Scientist: The target is ketosteroid isomerase from the Bacteroidota/Chlorobiota group: MCIRDRYMTVALGCDFGKMRQMVHQQYSYTGGDGQRREGPEVSTQTAEMYTNAFPDLKFEIKRMHSIGDTVVTEFIAHGTHRGELMGIEPTNRMVSVPVCNITEFRDEKIYSEREYFDNLLLMQQLGVEVGHAHA

The starting nanobody, numbered sequentially along its chain, is: QVQLVESGGGLVQAGGSLRLSCAASGFTFDILKYHWYRQAPGKEREWVAAISVEGGYTHYADSVKGRFTISRDNAKNTVYLQMNSLKPEDTAVYYCNVLSQERSYYFTDYWGQGTQVTVSA

Predicted structure:
């Protein structure tokens, strides 16, 4: 769907004002930690977190499927860890993480996103020891 | 045919300033983001700075914060790196990098050939 493509483009370009305009007022996001976060500001906060951590962030789209008002996007997120990510100081390691994103549309706006990816894989690529709780 | 041309490199004494430019041409799709990288002899390529075309959001490596300023002129498809308070460790070949959407759902980046910056003690 053209809206999903445009949204990914604006996110990569750090046009957070435009991103905010493309999401529904009741927008919600569920990411790798499985926690649902509500509010249109979550879209830009999430994008800011990842683009700050990975200034060279890029998406390699593998597949897209549209079913009604739902778009499923399978892609590889590529980046180099240059900024703090959830309390993890920059490791300068490259990551390549397969992601499945499920985007729901309402009123021609992005109503919800659910992202699925392997957090263990991400932590391993960052060189972070798994099995120890870190604050 | 996509071309990225860096310029503005040269020899400068420590404490001095240089301004690098990178002119991008031949793009048929929108340019999204510019980056500067550098590579010193015998070292891995190091990211330096980024700027988005829309909104002008900037990011800098810690080693250059407060000394370097990235900017762009969207009408000229050109990115700049103003380098102040230069140090001998800033000596490197500087490369520009352009993130572009080549077609719907296809994002890729392009690299320039590099420009040499040499900072003498």
């Amino acid at each position: 769907m053209c809206i999903r493509d445009r949204y990914m483009t604006v996110a990569l370009g750090c046009d957070f004002g435009k991103m905010r305009q493309m999401v529904h007022q009741q927008y919600s996001y569920t990411g790798g930690d499985g926690q649902r976060r509500e509010g249109p500001e979550v879209s830009t906060q999430t994008a800011e977190m990842y683009t700050n951590a990975f200034p060279d962030l890029k998406f390699e789209i593998k597949r897209m499927h549209s079913i009604g008002d739902t778009v499923v996007t399978e892609f590889i997120a590529h980046g180099t860890h240059r900024g703090e990510l959830m309390g993890i100081e920059p490791t300068n390691r490259m990551v390549s993480v397969p992601v499945c994103n499920i985007t729901e549309f309402r009123d021609e706006k992005i109503y919800s996103e659910r992202e699925y990816f392997d957090n263990l894989l991400l932590m391993q690529q960052l060189g972070v020891e798994v099995g120890h709780a870190h604050a | 045919q996509v071309q990225l041309v860096e310029s503005g490199g040269g020899l400068v004494q420590a404490g001095g300033s240089l301004r690098l430019s990178c002119a991008a041409s031949g793009f048929t799709f929108d340019i999204l983001k510019y980056h500067w990288y550098r590579q010193a002899p015998g070292k891995e390529r190091e990211w330096v700075a980024a700027i988005s075309v829309e909104g002008g959001y900037t990011h800098y490596a810690d080693s250059v914060k407060g000394r370097f300023t990235i900017s762009r002129d969207n009408a000229k498809n050109t990115v700049y790196l103003q380098m102040n308070s230069l140090k001998p460790e800033d000596t490197a070949v500087y490369y520009c990098n352009v993130l572009s959407q080549e077609r719907s759902y296809y994002f890729t980046d392009y690299w320039g050939q590099g420009t040499q910056v040499t900072v003498s003690a």

Colleague: All the structures and outcomes here are computed predictions, and none has been tested by experiment.

Scientist: What does E54K, in the binder's CDR2, do?

Colleague: It comes out ahead in the prediction. Glu54 lies against the target's Asp15, putting two negative charges together. Lys54 keeps that contact without a clear salt bridge, so the gain probably comes from relieving the repulsion. This mutant becomes the reference, the design that new swaps are made in and compared with.

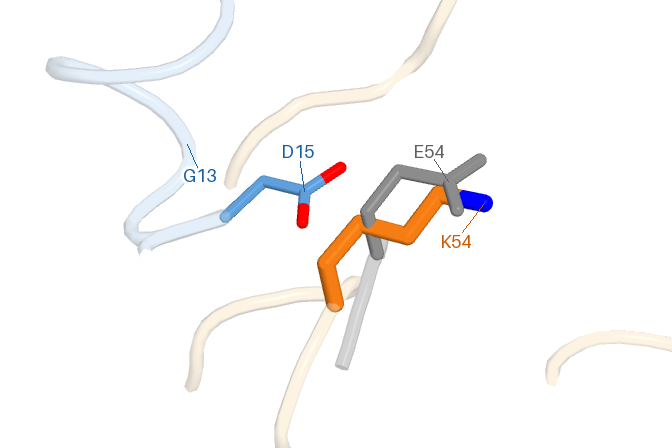
E54K, with the old side chain in gray, the new one in orange, and target residues Gly13 and Asp15 in blue. These views use one predicted model apiece and draw its polar contacts as dashes; the discussion ignores those that don't recur across predictions.

Scientist: And A50V, also in CDR2?

Colleague: Computed binding is about the same, so the reference stays. Ala50 only grazes the target's Pro55, and valine finds no lasting contact. Nearby contacts shift both ways: the binder's Lys33 gains a hydrogen bond to the target's Leu12 backbone, while the binder's His59 loses one to the target's Asn52.

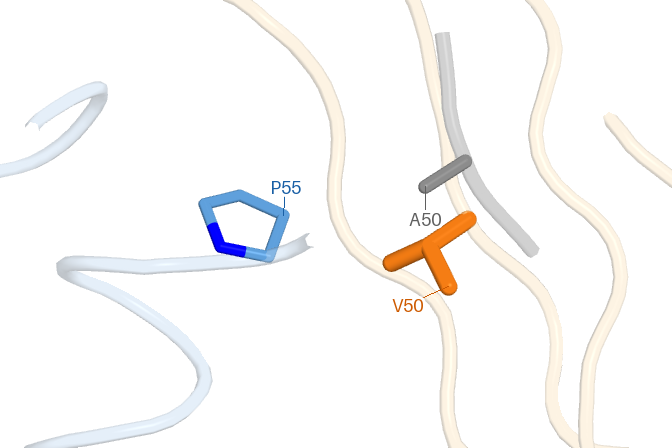
A50V, shown with target residue Pro55.

Scientist: What happens with S52W in the same loop?

Colleague: It is computed to be strongly unfavorable. The small Ser52 rests against the target's Cys14, and with tryptophan the binder has no reliable predicted placement. There is probably no room for such a large ring.

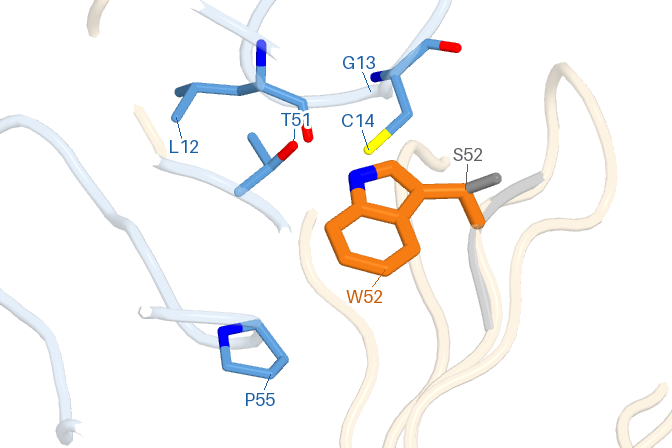
S52W laid onto the reference pose, with target residues Leu12, Gly13, Cys14, Thr51 and Pro55.

Scientist: How does F107Y, in CDR3, fare?

Colleague: The modelled interaction gets stronger. Phe107 sits against the target's Thr9, Leu12 and Phe59, where a helix meets a strand. Tyrosine keeps those contacts, reaches the target's Lys58 and adds a hydrogen bond to Thr9. It seems to preserve the ring's fit while supplying a useful polar group. The reference now carries E54K and F107Y.

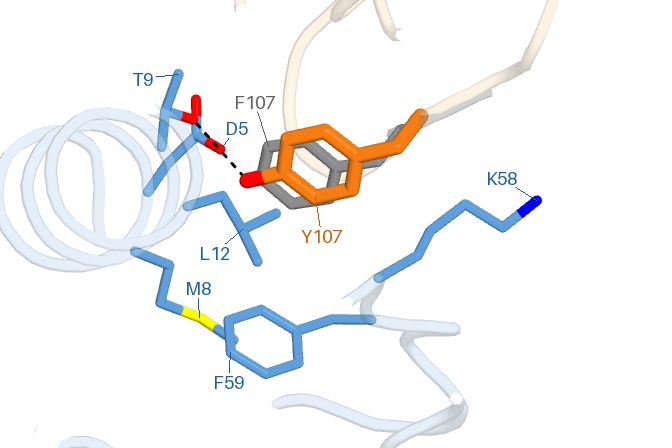
F107Y among target residues including Thr9, Leu12, Lys58 and Phe59.

Scientist: Back in CDR2, what about S52A?

Colleague: The prediction is essentially level, and serine stays. Alanine touches the target's Cys14 just as serine does, though the binder's His59 no longer leans on the target's Asn52. Small size appears to matter more here than the hydroxyl.

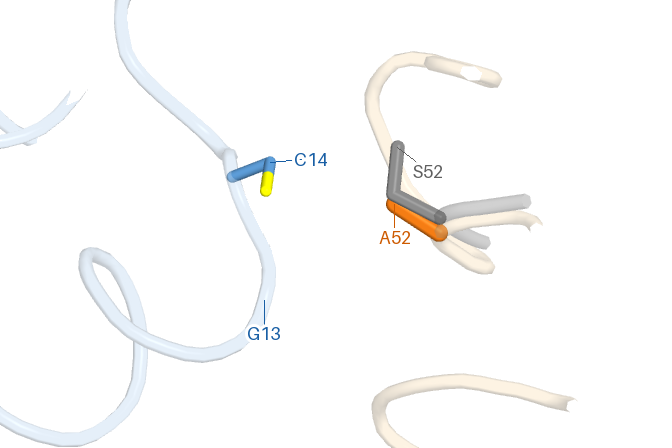
S52A beside target residues Gly13 and Cys14.

Scientist: What does Y107L do in CDR3?

Colleague: Computed binding goes down sharply. Of tyrosine's partners on the target, leucine keeps only Leu12. The binder also loses Asp30's salt bridge to the target's Arg6 and Gln101's hydrogen bond to the target's Asp5. A hydrophobic side chain alone apparently cannot replace the ring's reach and flat surface.

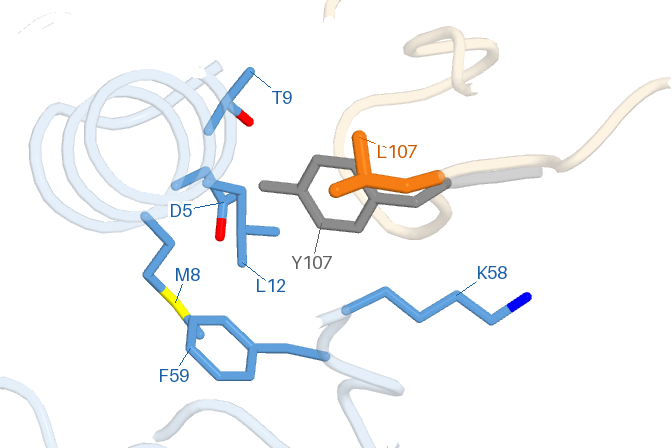
Y107L with target residues including Thr9, Leu12, Lys58 and Phe59.

Scientist: And H35Y, in CDR1?

Colleague: That mutant comes out behind in the prediction. Both side chains lie against the target's Asp56, but with tyrosine the binder's Leu99 and Tyr107 lose contact with the target's Lys58, and the binder's His59 stops resting on the target's Asn52. The larger ring may nudge the surfaces apart.

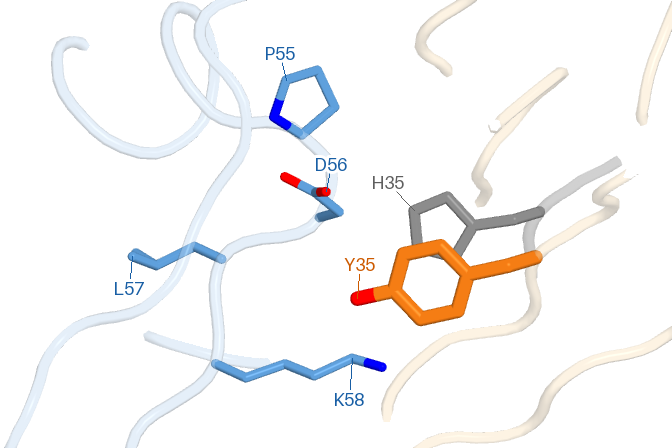
H35Y with target residues Pro55, Asp56, Leu57 and Lys58.

Scientist: How about Q101K, in CDR3?

Colleague: The modelled interaction holds steady, so glutamine stays. Gln101 hydrogen-bonds to Asp5 and Thr9 on the target's helix. Lysine keeps the Thr9 bond and forms a salt bridge with Asp5, but the bridge from the binder's Asp30 to the target's Arg6 disappears. The gain and loss may cancel.

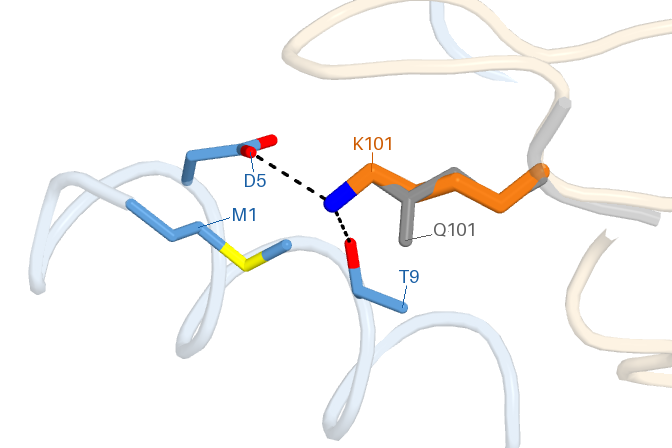
Q101K with target residues Met1, Asp5 and Thr9.

Scientist: What comes of Y105G, further along CDR3?

Colleague: It is computed to be about neutral and isn't kept. Tyr105 hydrogen-bonds with the target's Met1 and Asp5 and lies against its Ile61 and Met64, whereas glycine only brushes Asp5 and Ile61. The contacts don't explain why losing so much costs so little.

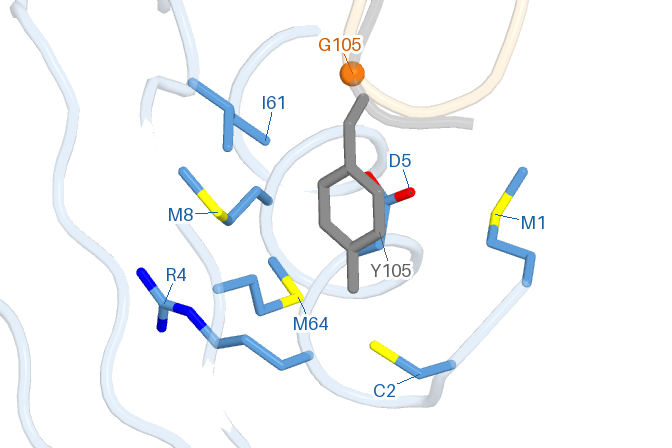
Y105G with target residues including Met1, Asp5, Ile61 and Met64.

Scientist: And Y105E at that position?

Colleague: Computed binding again hardly moves, and the reference stands. Glutamate still touches the target's Ile61, but brings a negative charge near the target's Asp5, which loses its hydrogen bond from the binder's Gln101. This position seems tolerant enough to absorb even a charge mismatch.

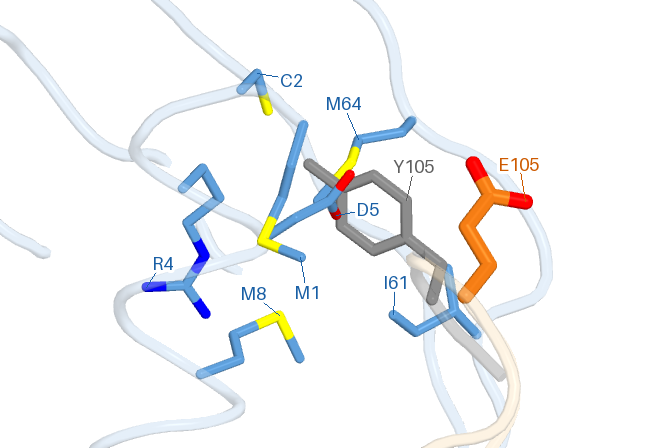
Y105E with target residues including Asp5, Ile61 and Met64.

Scientist: What about Y107H, in the same loop?

Colleague: The modelled interaction gets weaker. Histidine holds none of tyrosine's contacts steadily. The target's Asp5 also loses hydrogen bonds from the binder's Gln101 and Tyr105 backbone, and the binder's Asp30 loses its salt bridge. A smaller, more polar ring probably cannot fill tyrosine's place.

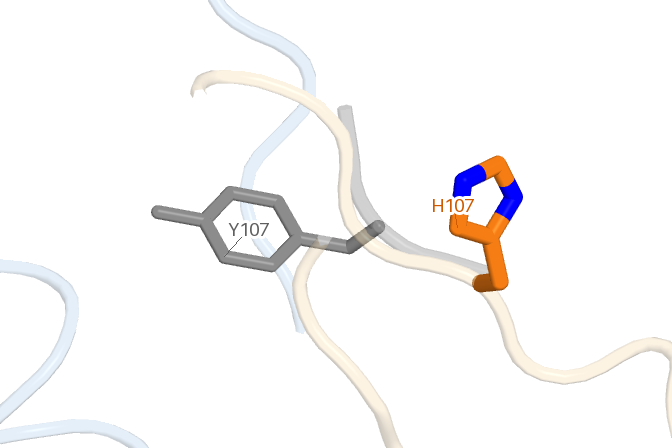
Y107H with the old binder laid onto the new pose, where no target residue is close enough to be drawn.

Scientist: How does S104R, also in CDR3, turn out?

Colleague: It roughly ties with the reference in the prediction, so serine stays. Ser104 hydrogen-bonds to the target's Asp5, while arginine simply rests against it. Opposite charges side by side don't necessarily form a salt bridge.

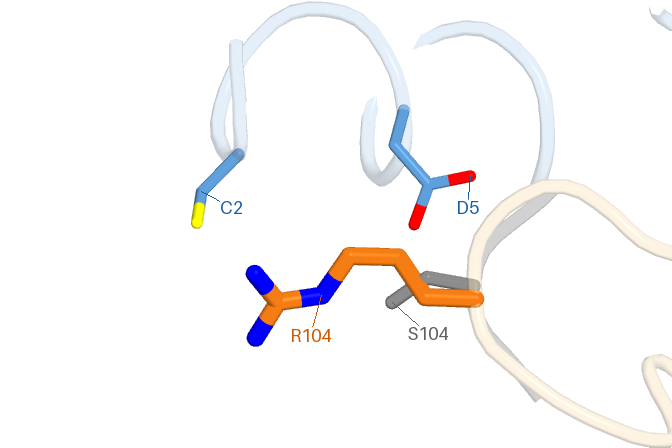
S104R with target residues Cys2 and Asp5.

Scientist: And S52R, in CDR2?

Colleague: It comes out far behind in the prediction. Where serine fits against the target's Cys14, arginine leaves the binder without a trustworthy docking position. Since tryptophan does the same and alanine is tolerated, bulk is the likely cause.

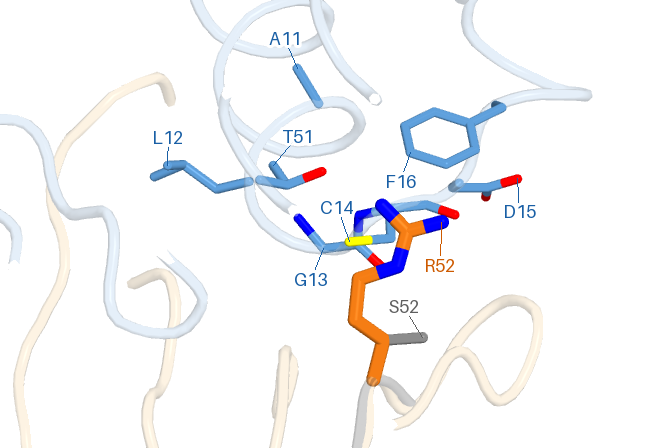
S52R laid onto the reference pose, with target residues including Gly13, Cys14, Asp15 and Phe16.

Scientist: What does L32N do in CDR1?

Colleague: Computed binding goes down a long way. Leu32 sits on the target's Thr9, whereas asparagine touches the target's Gly13 instead. The binder's Tyr107 gains hydrogen bonds to the target's backbone at Phe59 and Glu60, but the binder's Asp30 and Gln101 lose their polar links to the helix. Leucine's nonpolar contact may keep the binder aligned there.

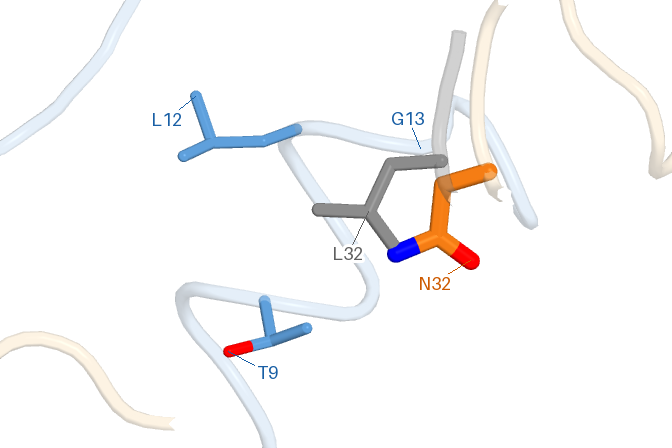
L32N with target residues Thr9, Leu12 and Gly13.

Scientist: And L32Y at the same spot?

Colleague: That swap is computed to be very unfavorable. In place of leucine's fit on the target's Thr9, there is no dependable arrangement of the complex to inspect. Together with asparagine, it suggests that the site needs both moderate size and nonpolar character.

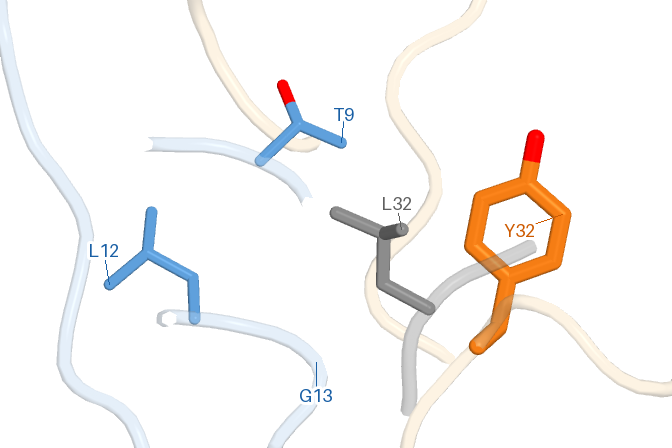
L32Y with target residues Thr9, Leu12 and Gly13.

Scientist: What happens with S104K, in CDR3?

Colleague: The modelled interaction is about as strong as before, and the swap isn't kept. Lysine gives up serine's hydrogen bond and only skims the target's Cys2 and Asp5, while the binder's Asp30 loses its salt bridge. As with arginine, positive charge here brings no evident benefit.

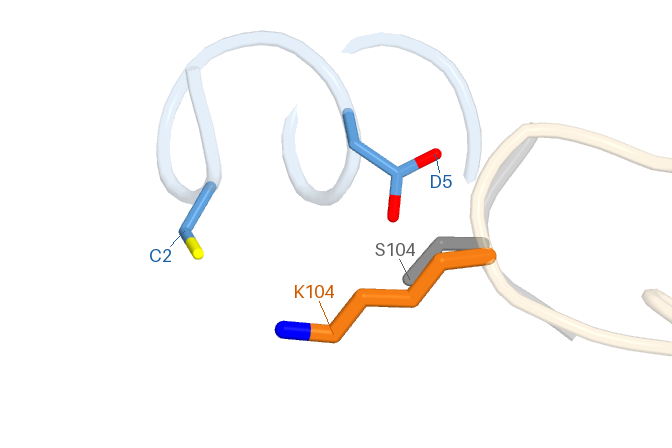
S104K with target residues Cys2 and Asp5.

Scientist: How does Y107V fare in that loop?

Colleague: The modelled interaction gets much weaker. Like leucine, valine retains only the target's Leu12. The binder's Gln101 and Ser104 lose their hydrogen bonds to the target's Asp5, and the binder's Asp30 loses its bridge to the target's Arg6. The tyrosine ring may help position those other contacts.

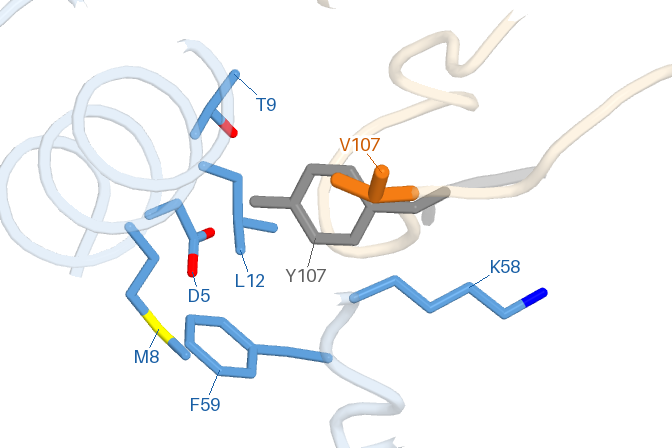
Y107V with target residues including Thr9, Leu12, Lys58 and Phe59.

Scientist: And Y105L, nearby in CDR3?

Colleague: Computed binding is practically unchanged, so tyrosine stays. Leucine lacks tyrosine's hydrogen bonds but still lies against the target's Asp5, Ile61 and Met64, and also reaches its Met8. That largely hydrophobic patch should suit leucine, yet glycine and glutamate do about as well, so the side chain seems to contribute little.

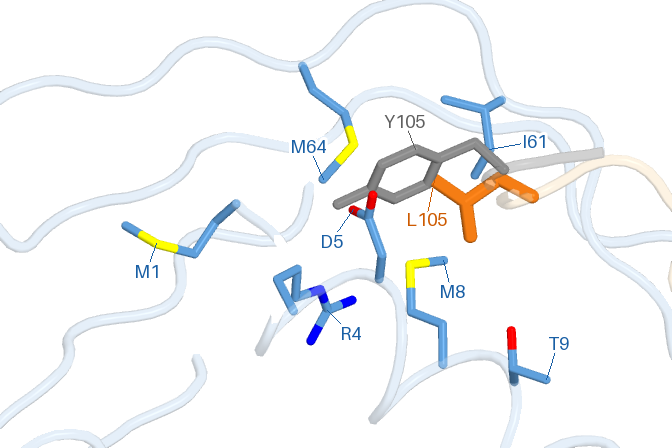
Y105L with target residues including Asp5, Met8, Ile61 and Met64.

Scientist: Which design is best overall?

Colleague: The one carrying E54K and F107Y. It comes out far ahead of the start in the prediction, with moderate confidence in its modelled interface: QVQLVESGGGLVQAGGSLRLSCAASGFTFDILKYHWYRQAPGKEREWVAAISVKGGYTHYADSVKGRFTISRDNAKNTVYLQMNSLKPEDTAVYYCNVLSQERSYYYTDYWGQGTQVTVSA

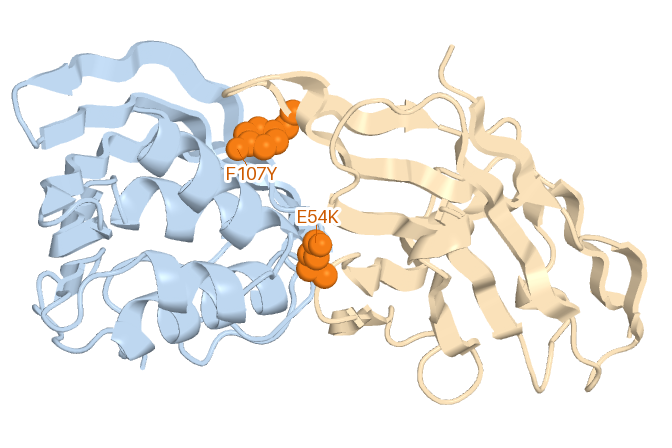
The final complex, with the target in pale blue, the binder in pale orange, and the E54K and F107Y side chains as orange spheres.

Scientist: So what does this target want from a binder?

Colleague: The predictions favor a close fit to the target's helix around Thr9 and Leu12. On the binder, that means tyrosine at 107, spanning helix and strand with an added hydrogen bond, and the medium-sized, nonpolar leucine at 32. They also favor a small serine or alanine at 52, lysine over glutamate at 54 beside the target's Asp15, and histidine over tyrosine at 35.

Binder positions 50, 101, 104 and 105 accept the swaps tried without a computed gain, however extensive some of their contacts look. The binder's Lys33, Trp47, Tyr57 and Asp109 are among the other residues touching the target, but their importance is untested. The predictions argue against bulk at 52, negative charge at 54, asparagine or a large ring at 32, and smaller side chains at 107, especially aliphatic ones.